# Reading an interface: a minibinder against a putative pre-16S rRNA nuclease

Our target is a putative pre-16S rRNA nuclease from Armatimonadota, possibly a single domain of that protein. We start from a helical minibinder of 93 residues.

Target sequence: MTGLPTAGRIMALDIGSRTIGVAISDETRTIGQPLLTLERPSEGIRRPIGALRRLVKEWAITEIVVGLPLTLDGEMGAQAHRAEAFAETLRHRLGLPVALQDERLTTYEADEALREDGLTPQERKQHVDAVAASLILRRYLAARAGSC

Starting binder: QISLKELIELAKKKAKEAQELKIFKLVLSENGIENNEENRKIFFLFALKRAIEKYEEKKKNGEEIDAEELVWEAIDEGLDELVKKFKELMAKQ

Structure prediction before any mutation:
């Protein structure tokens, strides 16, 4: 990095049907940590973008990465199309750059890690989205370091 | 503080922008709703109605109004209402 980090923190999102897992990086964009899970009270197209905007201001987020849930064959299914559409919405409504990061198997990896901690299935479900978001972020950071 | 007239103009602008987003088109197609002029007009009117209702409620309660946030919430709710209306019509068949 140059002597002045110009990037600010990155926020990673794991978009579920009823939840959004959230993770953030540190200001040097070196590590990522789970932050929280946002829930919706009912189904619909609405995402908690107001809550995300407040998090962006609170943590001084300057870039967002959204998990792209490709099929195991690497193709875009319905969930990947929704993630892509959500990323476009975030770019438009928040005015920030939004990247898409391949998230194949990250939710499975997150659940396995939480299961090792002895959590019940319901407790794992509560935390898994934020942990999956942190894995998305770590993959994104690793890919950026490799391409420098 | 934003006036009702200014809010309506902002809502009209943002509702037109929303119709061009991938999420709008995806929601319509996933729910079997044609993306035609009639359905876009219905969405537009739902979004405007919700924006006005939310504005008047916040003003009545003395709440601070974040105009862009209010308008986008109204747009999201307007699209939800369109989907709900369509599902109700399909369920009657």
């Amino acid at each position: 990095m140059t002597g002045l980090p110009t990037a600010g923190r990155i926020m990673a999102l794991d978009i579920g049907s009823r939840t959004i897992g959230v993770a953030i990086s540190d200001e040097t964009r070196t590590i990522g940590q789970p932050l929280l899970t946002l829930e919706r009270p009912s189904e619909g197209i609405r995402r908690p973008i107001g809550a995300l905007r407040r998090l962006v201001k609170e943590w001084a987020i300057t870039e967002i990465v959204v998990g792209l849930p490709l099929t195991l064959d690497g193709e875009m299914g319905a969930q990947a199309h929704r993630a892509e559409a959500f990323a476009e919405t975030l770019r438009h409504r928040l005015g920030l750059p939004v990247a898409l990061q391949d998230e194949r198997l990250t939710t499975y990896e997150a659940d396995e890690a939480l299961r090792e901690d002895g959590l019940t299935p319901q407790e794992r479900k509560q935390h898994v989205d934020a942990v999956a978001a942190s894995l998305i972020l770590r993959r994104y950071l690793a890919a950026r370091a490799g391409s420098c | 503080q934003i006036s009702l007239k200014e809010l309506i103009e902002l809502a009209k602008k943002k509702a037109k922008e929303a119709q061009e987003l991938k999420i709008f088109k995806l929601v319509l197609s996933e729910n079997g709703i044609e993306n035609n002029e009639e359905n876009r007009k219905i969405f537009f009117l739902f979004a405007l109605k919700r924006a006005i209702e939310k504005y008047e409620e916040k003003k009545k309660n003395g709440e601070e109004i974040d105009a862009e946030e209010l308008v986008w919430e109204a747009i999201d709710e307007g699209l939800d209402e369109l989907v709900k209306k369509f599902k109700e019509l399909m369920a009657k068949q």

Every structure and every effect on binding described here comes from computation rather than experiment.

The binder sits on a surface rich in arginine. Glu17, on its first helix, hydrogen-bonds to target His92, and Leu21, in the following loop, rests against target Glu88 and His92. On the second helix, Lys22 pairs with target Glu84 and contacts Ala85 and Glu88, Ile23 lies against Ala85, and Leu26 and Glu30 meet Arg82. On the fourth helix, Glu69, Asp76 and Glu77 form salt bridges with target Arg53, Arg93 and Arg46 respectively, while Trp72 leans on His92 and Arg93.

Each candidate is made from, and compared with, the best design so far, the incumbent.

## 1. E30P

E30P is predicted to impair binding severely. Binder Glu30 forms a salt bridge with target Arg82, whereas the proline variant has no reliable placement on the target. Proline removes both the charge and the backbone NH that a helix uses for hydrogen bonding, so either loss could be responsible.

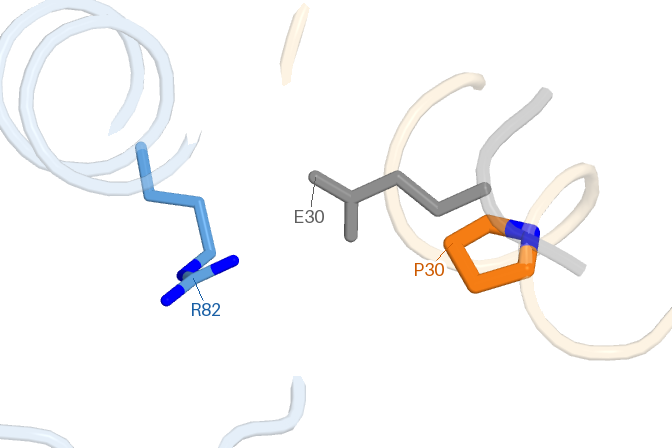
E30P beside target Arg82, with the old side chain in gray, the new one in orange and target residues in blue. Here and below, any dashes link polar atoms that lie close in one sampled model; a bond that most other predictions lack is treated as absent in the text.

## 2. L79M

With L79M, the modelled interface is essentially unchanged. Neither leucine nor methionine holds a lasting target contact from this spot on the binder's fourth helix, which may explain the indifference. Leu79 stays.

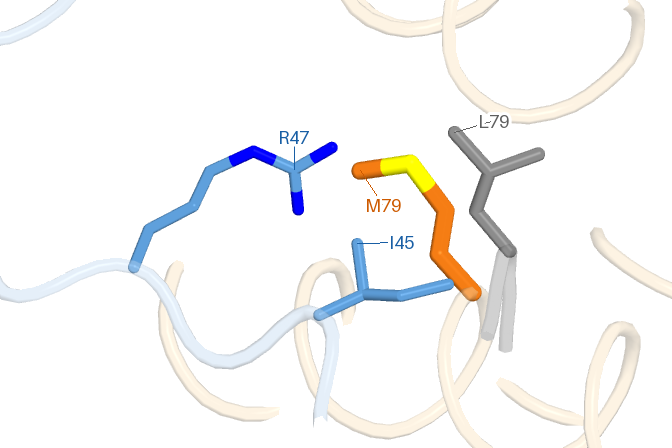
L79M, with target Ile45 and Arg47.

## 3. E69D + D76R

The modelled interface deteriorates sharply with E69D + D76R, and the binder's position becomes uncertain. In the incumbent, Glu69 pairs with target Arg53, and Asp76 pairs with Arg93 while lying against Arg46. One swap shortens an acid and the other puts a positive charge among arginines. Repulsion is plausible, but the pair cannot tell us which swap does the harm.

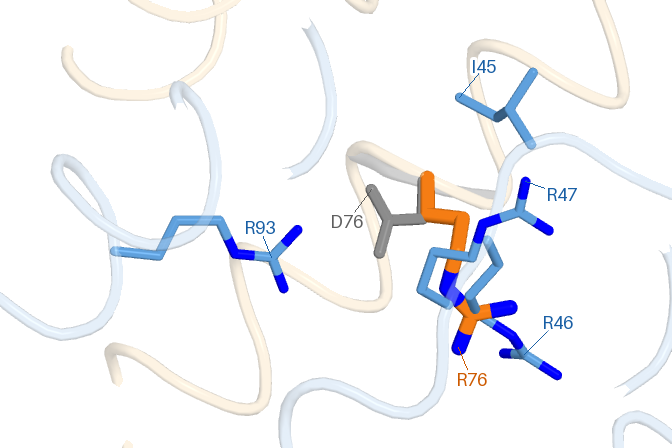
D76R laid onto the earlier design's pose, with target Ile45, Arg46, Arg47 and Arg93.

## 4. E69W + W72F

E69W + W72F is predicted to improve binding greatly. Binder position 69 gives up its salt bridge with target Arg53, and the tryptophan spreads across Ile49, Gly50, Arg53 and Arg93. The smaller Phe72 keeps the contact with Arg93 but leaves His92, and binder Lys22 now also packs against target Glu84.

A broad aromatic ring suits such a patch: glycine leaves room, isoleucine offers nonpolar surface, and arginines can lie along the ring. That may explain the gain, although the credit belongs to the pair. Both swaps enter the new incumbent.

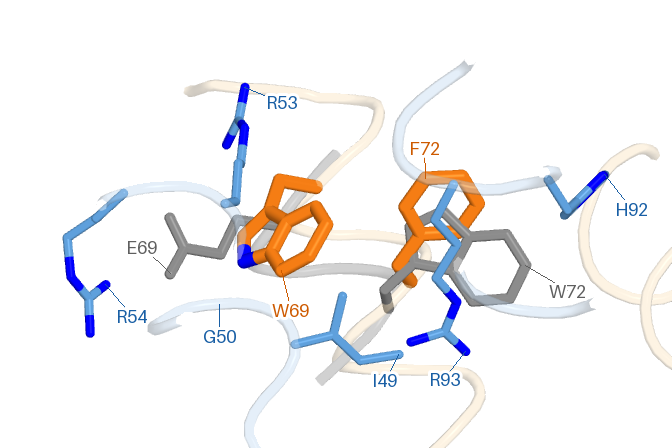
E69W + W72F, with target Ile49, Gly50, Arg53, Arg54, His92 and Arg93.

## 5. L21V + F72Y

L21V + F72Y is predicted to impair binding substantially. Where binder Leu21 rests on target Glu88 and His92, the shorter valine only grazes Glu88. Tyr72 still meets target Arg93, but binder Glu17 loses its hold on His92 and Lys22 its packing against Glu84. The loop region seems to loosen, though the tyrosine's added hydroxyl may also contribute.

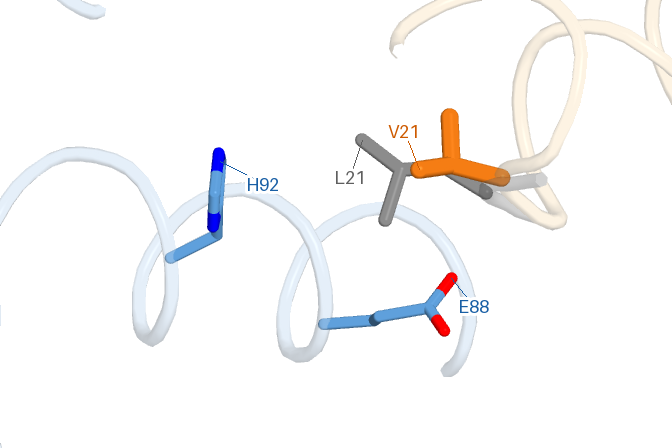
L21V, with target Glu88 and His92.

## 6. L26Y + W69E

Under L26Y + W69E, the modelled interface deteriorates badly, leaving no dependable arrangement of the chains. The swaps remove the binder tryptophan that covers the patch around target Ile49 and enlarge Leu26, which lies against target Arg82. Since the starting design docks with Glu69, that residue alone need not prevent docking; its context probably matters.

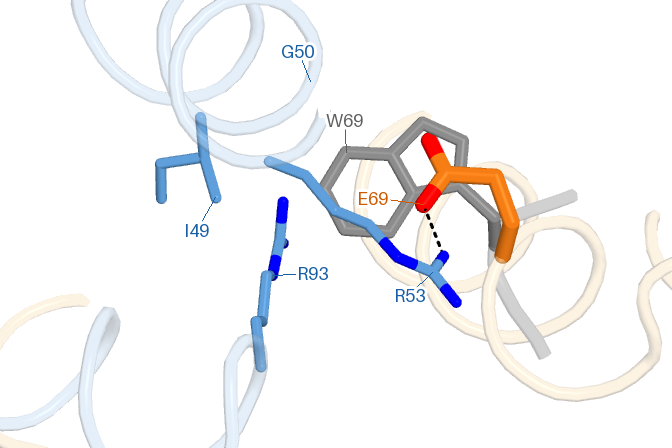
W69E, with target Ile49, Gly50, Arg53 and Arg93.

## 7. I23K

I23K is predicted to impair binding heavily. Binder Ile23 sits against target Ala85, while the lysine variant finds no convincing fit. Target Arg47 is nearby, so a likely cause is repulsion between positive charges.

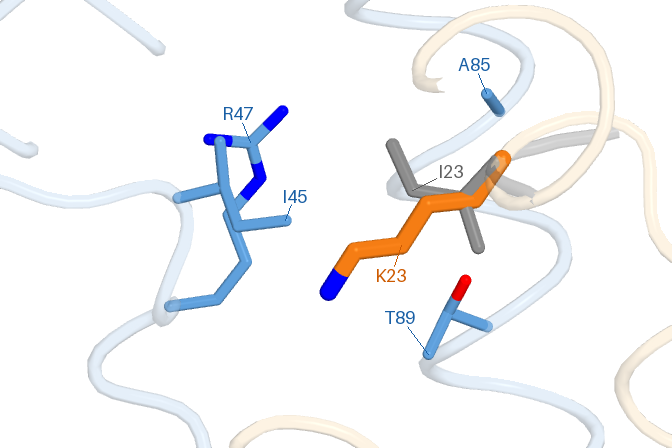
I23K laid onto the earlier design's pose, with target Ile45, Arg47, Ala85 and Thr89.

## 8. E34K + F72W

The modelled interface deteriorates markedly with E34K + F72W. Binder position 34, in a loop, makes no persistent target contact with either side chain. Trp72 meets target Arg93 as phenylalanine does, and binder Glu17 stops packing against His92. These small contact changes do not explain so large a loss; crowding near Trp69 and the added positive charge are both possibilities.

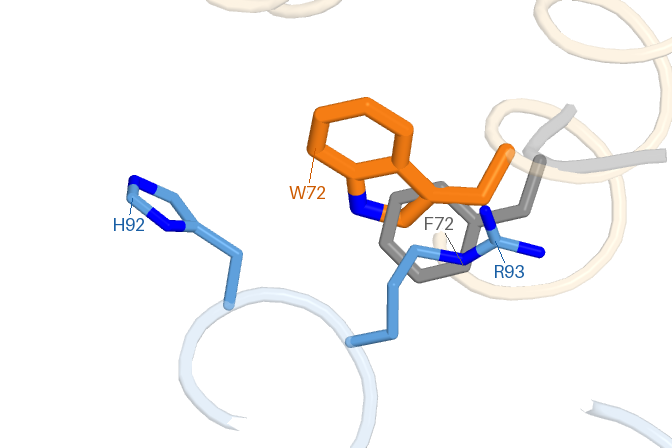
F72W, with target His92 and Arg93.

## 9. D76Y

D76Y is predicted to impair binding drastically, and the binder no longer settles clearly on the target. Its Asp76 forms a salt bridge with target Arg93, which the bulky, neutral tyrosine cannot replace. This single swap suggests that the site prefers a compact acid.

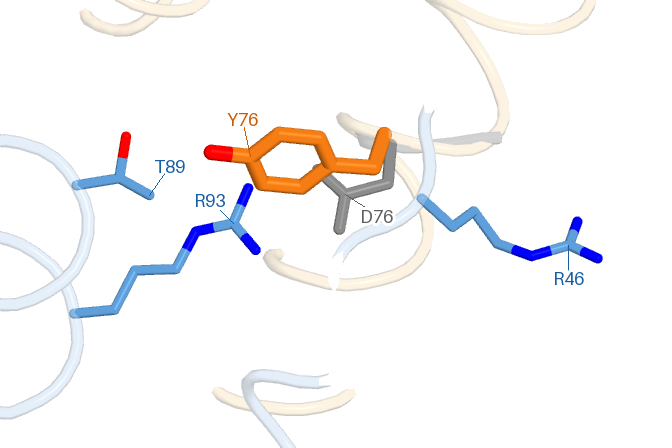
D76Y laid onto the earlier design's pose, with target Arg46, Thr89 and Arg93.

## 10. E17Y + E30I

For E17Y + E30I, the modelled interface deteriorates steeply and the docking becomes doubtful. Binder Glu17 hydrogen-bonds to and lies against target His92, while Glu30 pairs with Arg82. Two acids disappear from a binder facing a basic surface, and we cannot apportion the loss between them.

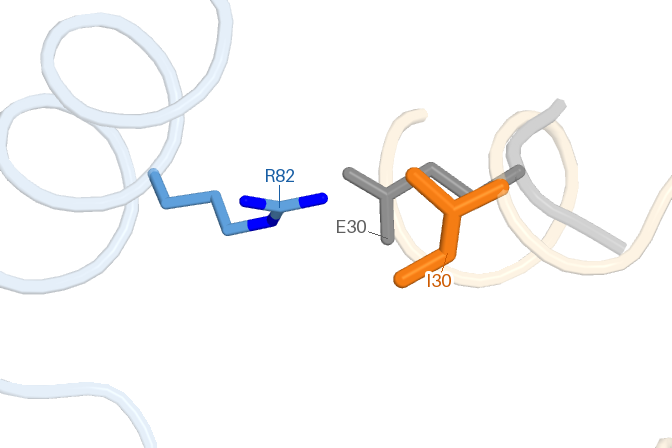
E30I laid onto the earlier design's pose, with target Arg82.

## 11. E77Q

E77Q is predicted to impair binding strongly, with no trustworthy complex emerging. Binder Glu77 only brushes target Arg46 in the incumbent, so direct contact hardly accounts for this. Glutamine keeps the shape but drops the charge, which points to longer-range attraction as a possible explanation.

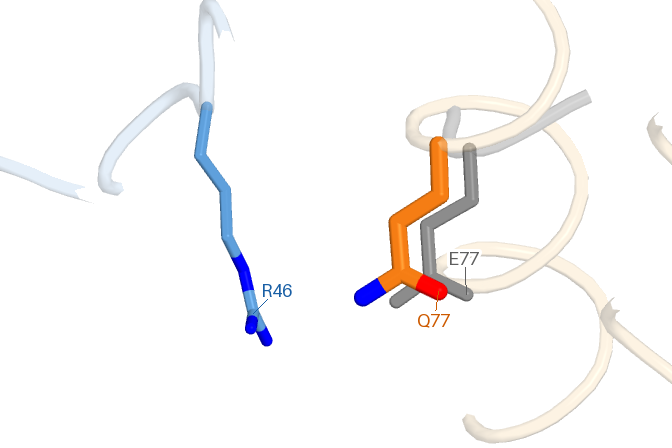
E77Q, with target Arg46.

## 12. L21A

With L21A, the modelled interface deteriorates severely and the binding geometry is unresolved. Alanine's methyl group cannot cover target Glu88 and His92 as binder Leu21 does. Like the valine of candidate 5, but now in isolation, it suggests that this loop needs leucine's reach.

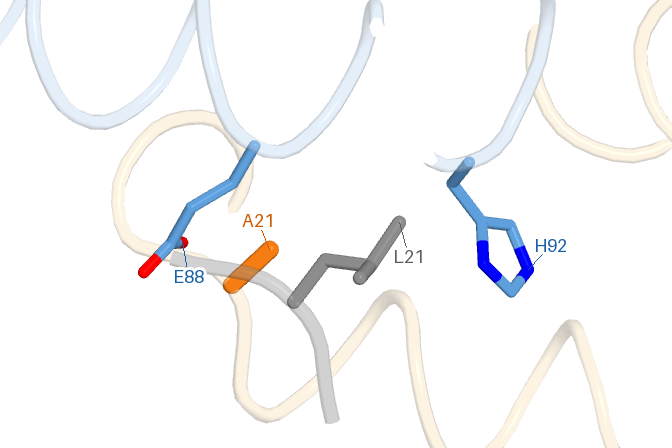
L21A, with target Glu88 and His92.

## 13. F72L + D80Y

F72L + D80Y is predicted to impair binding by a wide margin, and no credible placement remains. Binder Phe72 lies against target Arg93, while Asp80 touches Ile45 and forms a salt bridge with Arg46. The candidate gives up a ring at one arginine and a charge at another; either could be costly.

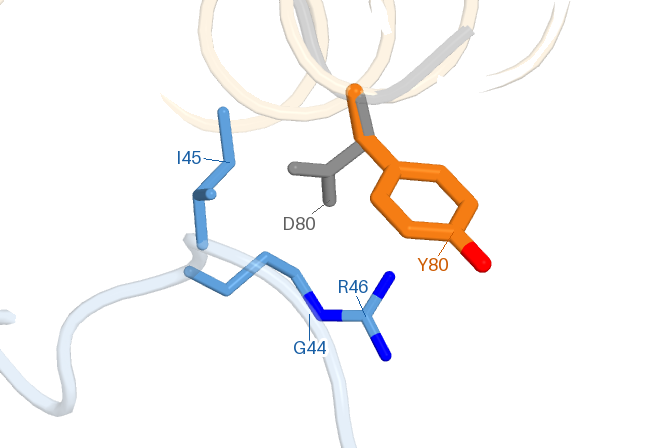
D80Y laid onto the earlier design's pose, with target Gly44, Ile45 and Arg46.

## 14. F72M

The modelled interface deteriorates greatly with F72M, leaving the binder without a well-defined seat. Methionine is nonpolar but flexible, and lacks the flat face that binder Phe72 offers target Arg93. Aromaticity may not be the whole requirement, since the candidates that put tyrosine or tryptophan here also lose ground, albeit with second swaps.

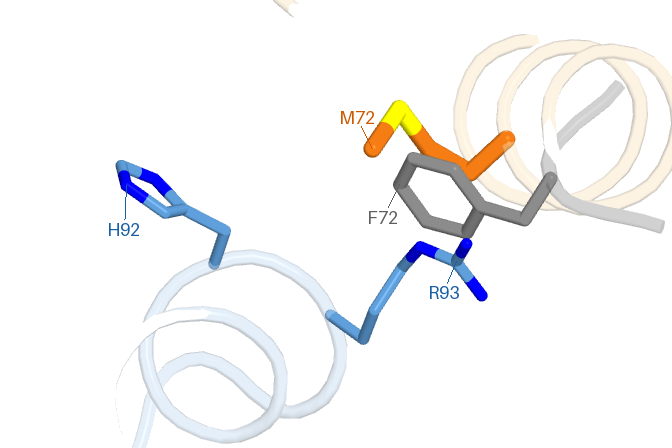
F72M, with target His92 and Arg93.

## 15. I23E

I23E is predicted to improve binding. In place of isoleucine's contact with target Ala85, binder Glu23 forms a salt bridge with Arg47 and a hydrogen bond to Thr89. Binder Glu77 also gains a salt bridge with target Arg46, while Lys22 loses its packing against Glu84.

Compare the lysine of candidate 7: opposite charges at one position give opposite outcomes, consistent with target Arg47 setting the preference. This candidate becomes the incumbent.

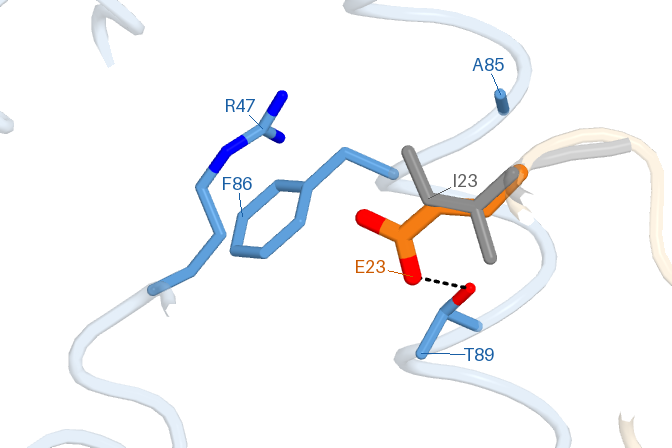
I23E, with target Arg47, Ala85, Phe86 and Thr89.

## 16. E56K

E56K leaves predicted binding about where it is. Position 56, on the binder's third helix, has no stable target contact before or after, so the charge reversal is probably too remote to matter. The swap is not kept.

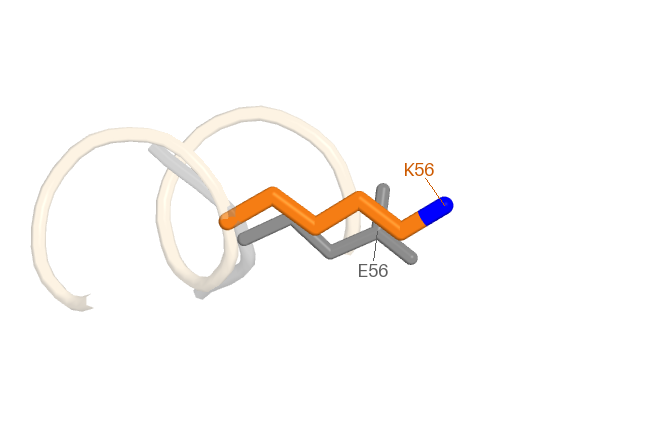
E56K, with no target residue close enough to be drawn.

## 17. D80E

With D80E, the modelled interface holds roughly level. Binder Asp80 lies against target Gly44, hydrogen-bonds to the backbone of Ile45 and pairs with Arg46. The longer glutamate trades these interactions for packing against Ile45 and Arg46, and its retained negative charge may soften the exchange. Asp80 stays.

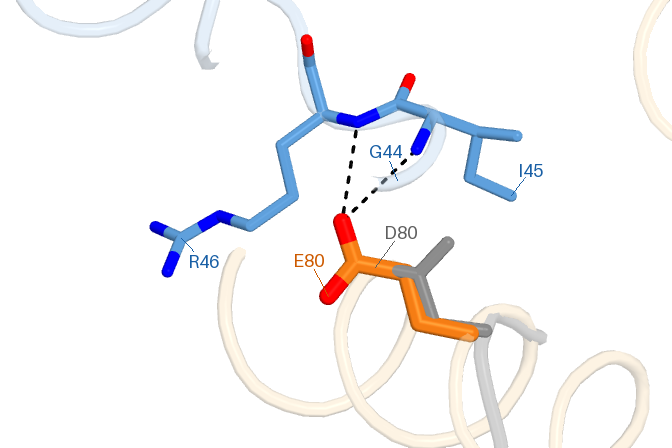
D80E, with target Gly44, Ile45 and Arg46.

## What this target wants

The best design is candidate 15, carrying I23E + E69W + W72F. Its complex is confidently modelled, and it is predicted to bind far better than the start.

Final binder: QISLKELIELAKKKAKEAQELKEFKLVLSENGIENNEENRKIFFLFALKRAIEKYEEKKKNGEEIDAEWLVFEAIDEGLDELVKKFKELMAKQ

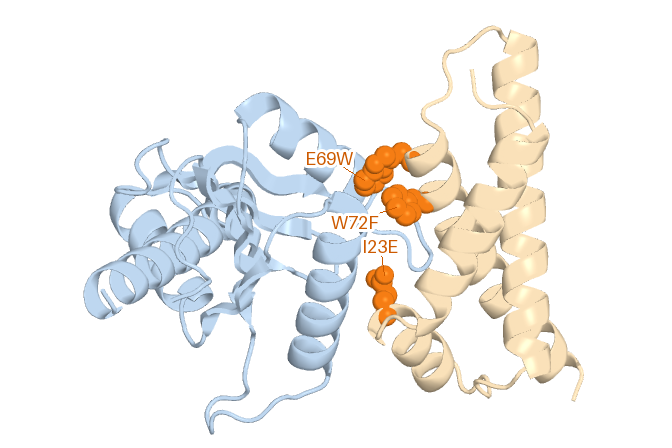
The whole final complex, with the target in pale blue, the binder in pale orange and side chains that differ from the start as orange spheres.

The predictions favor an aromatic pair on the binder's fourth helix: Trp69 across target Ile49, Gly50, Arg53, Arg93 and Leu94, with Phe72 against Arg93. They also favor a full-length Leu21 over target Glu88 and His92.

Around these, they favor acids facing the target's arginines: Glu23 at Arg47, Asp76 at Arg93, and Glu77 and Asp80 at Arg46, with glutamate also tolerated at 80. Binder Glu30 at Arg82 and Glu17 at His92 look worth keeping, though neither is cleanly tested. The binder's Lys22 pairs with target Glu84 and Asp66 with Arg53, but neither is varied.

The predictions argue against shortening binder Leu21, replacing Phe72, neutralizing the interface acids, putting proline into the second helix, or placing positive charge next to the target's arginines.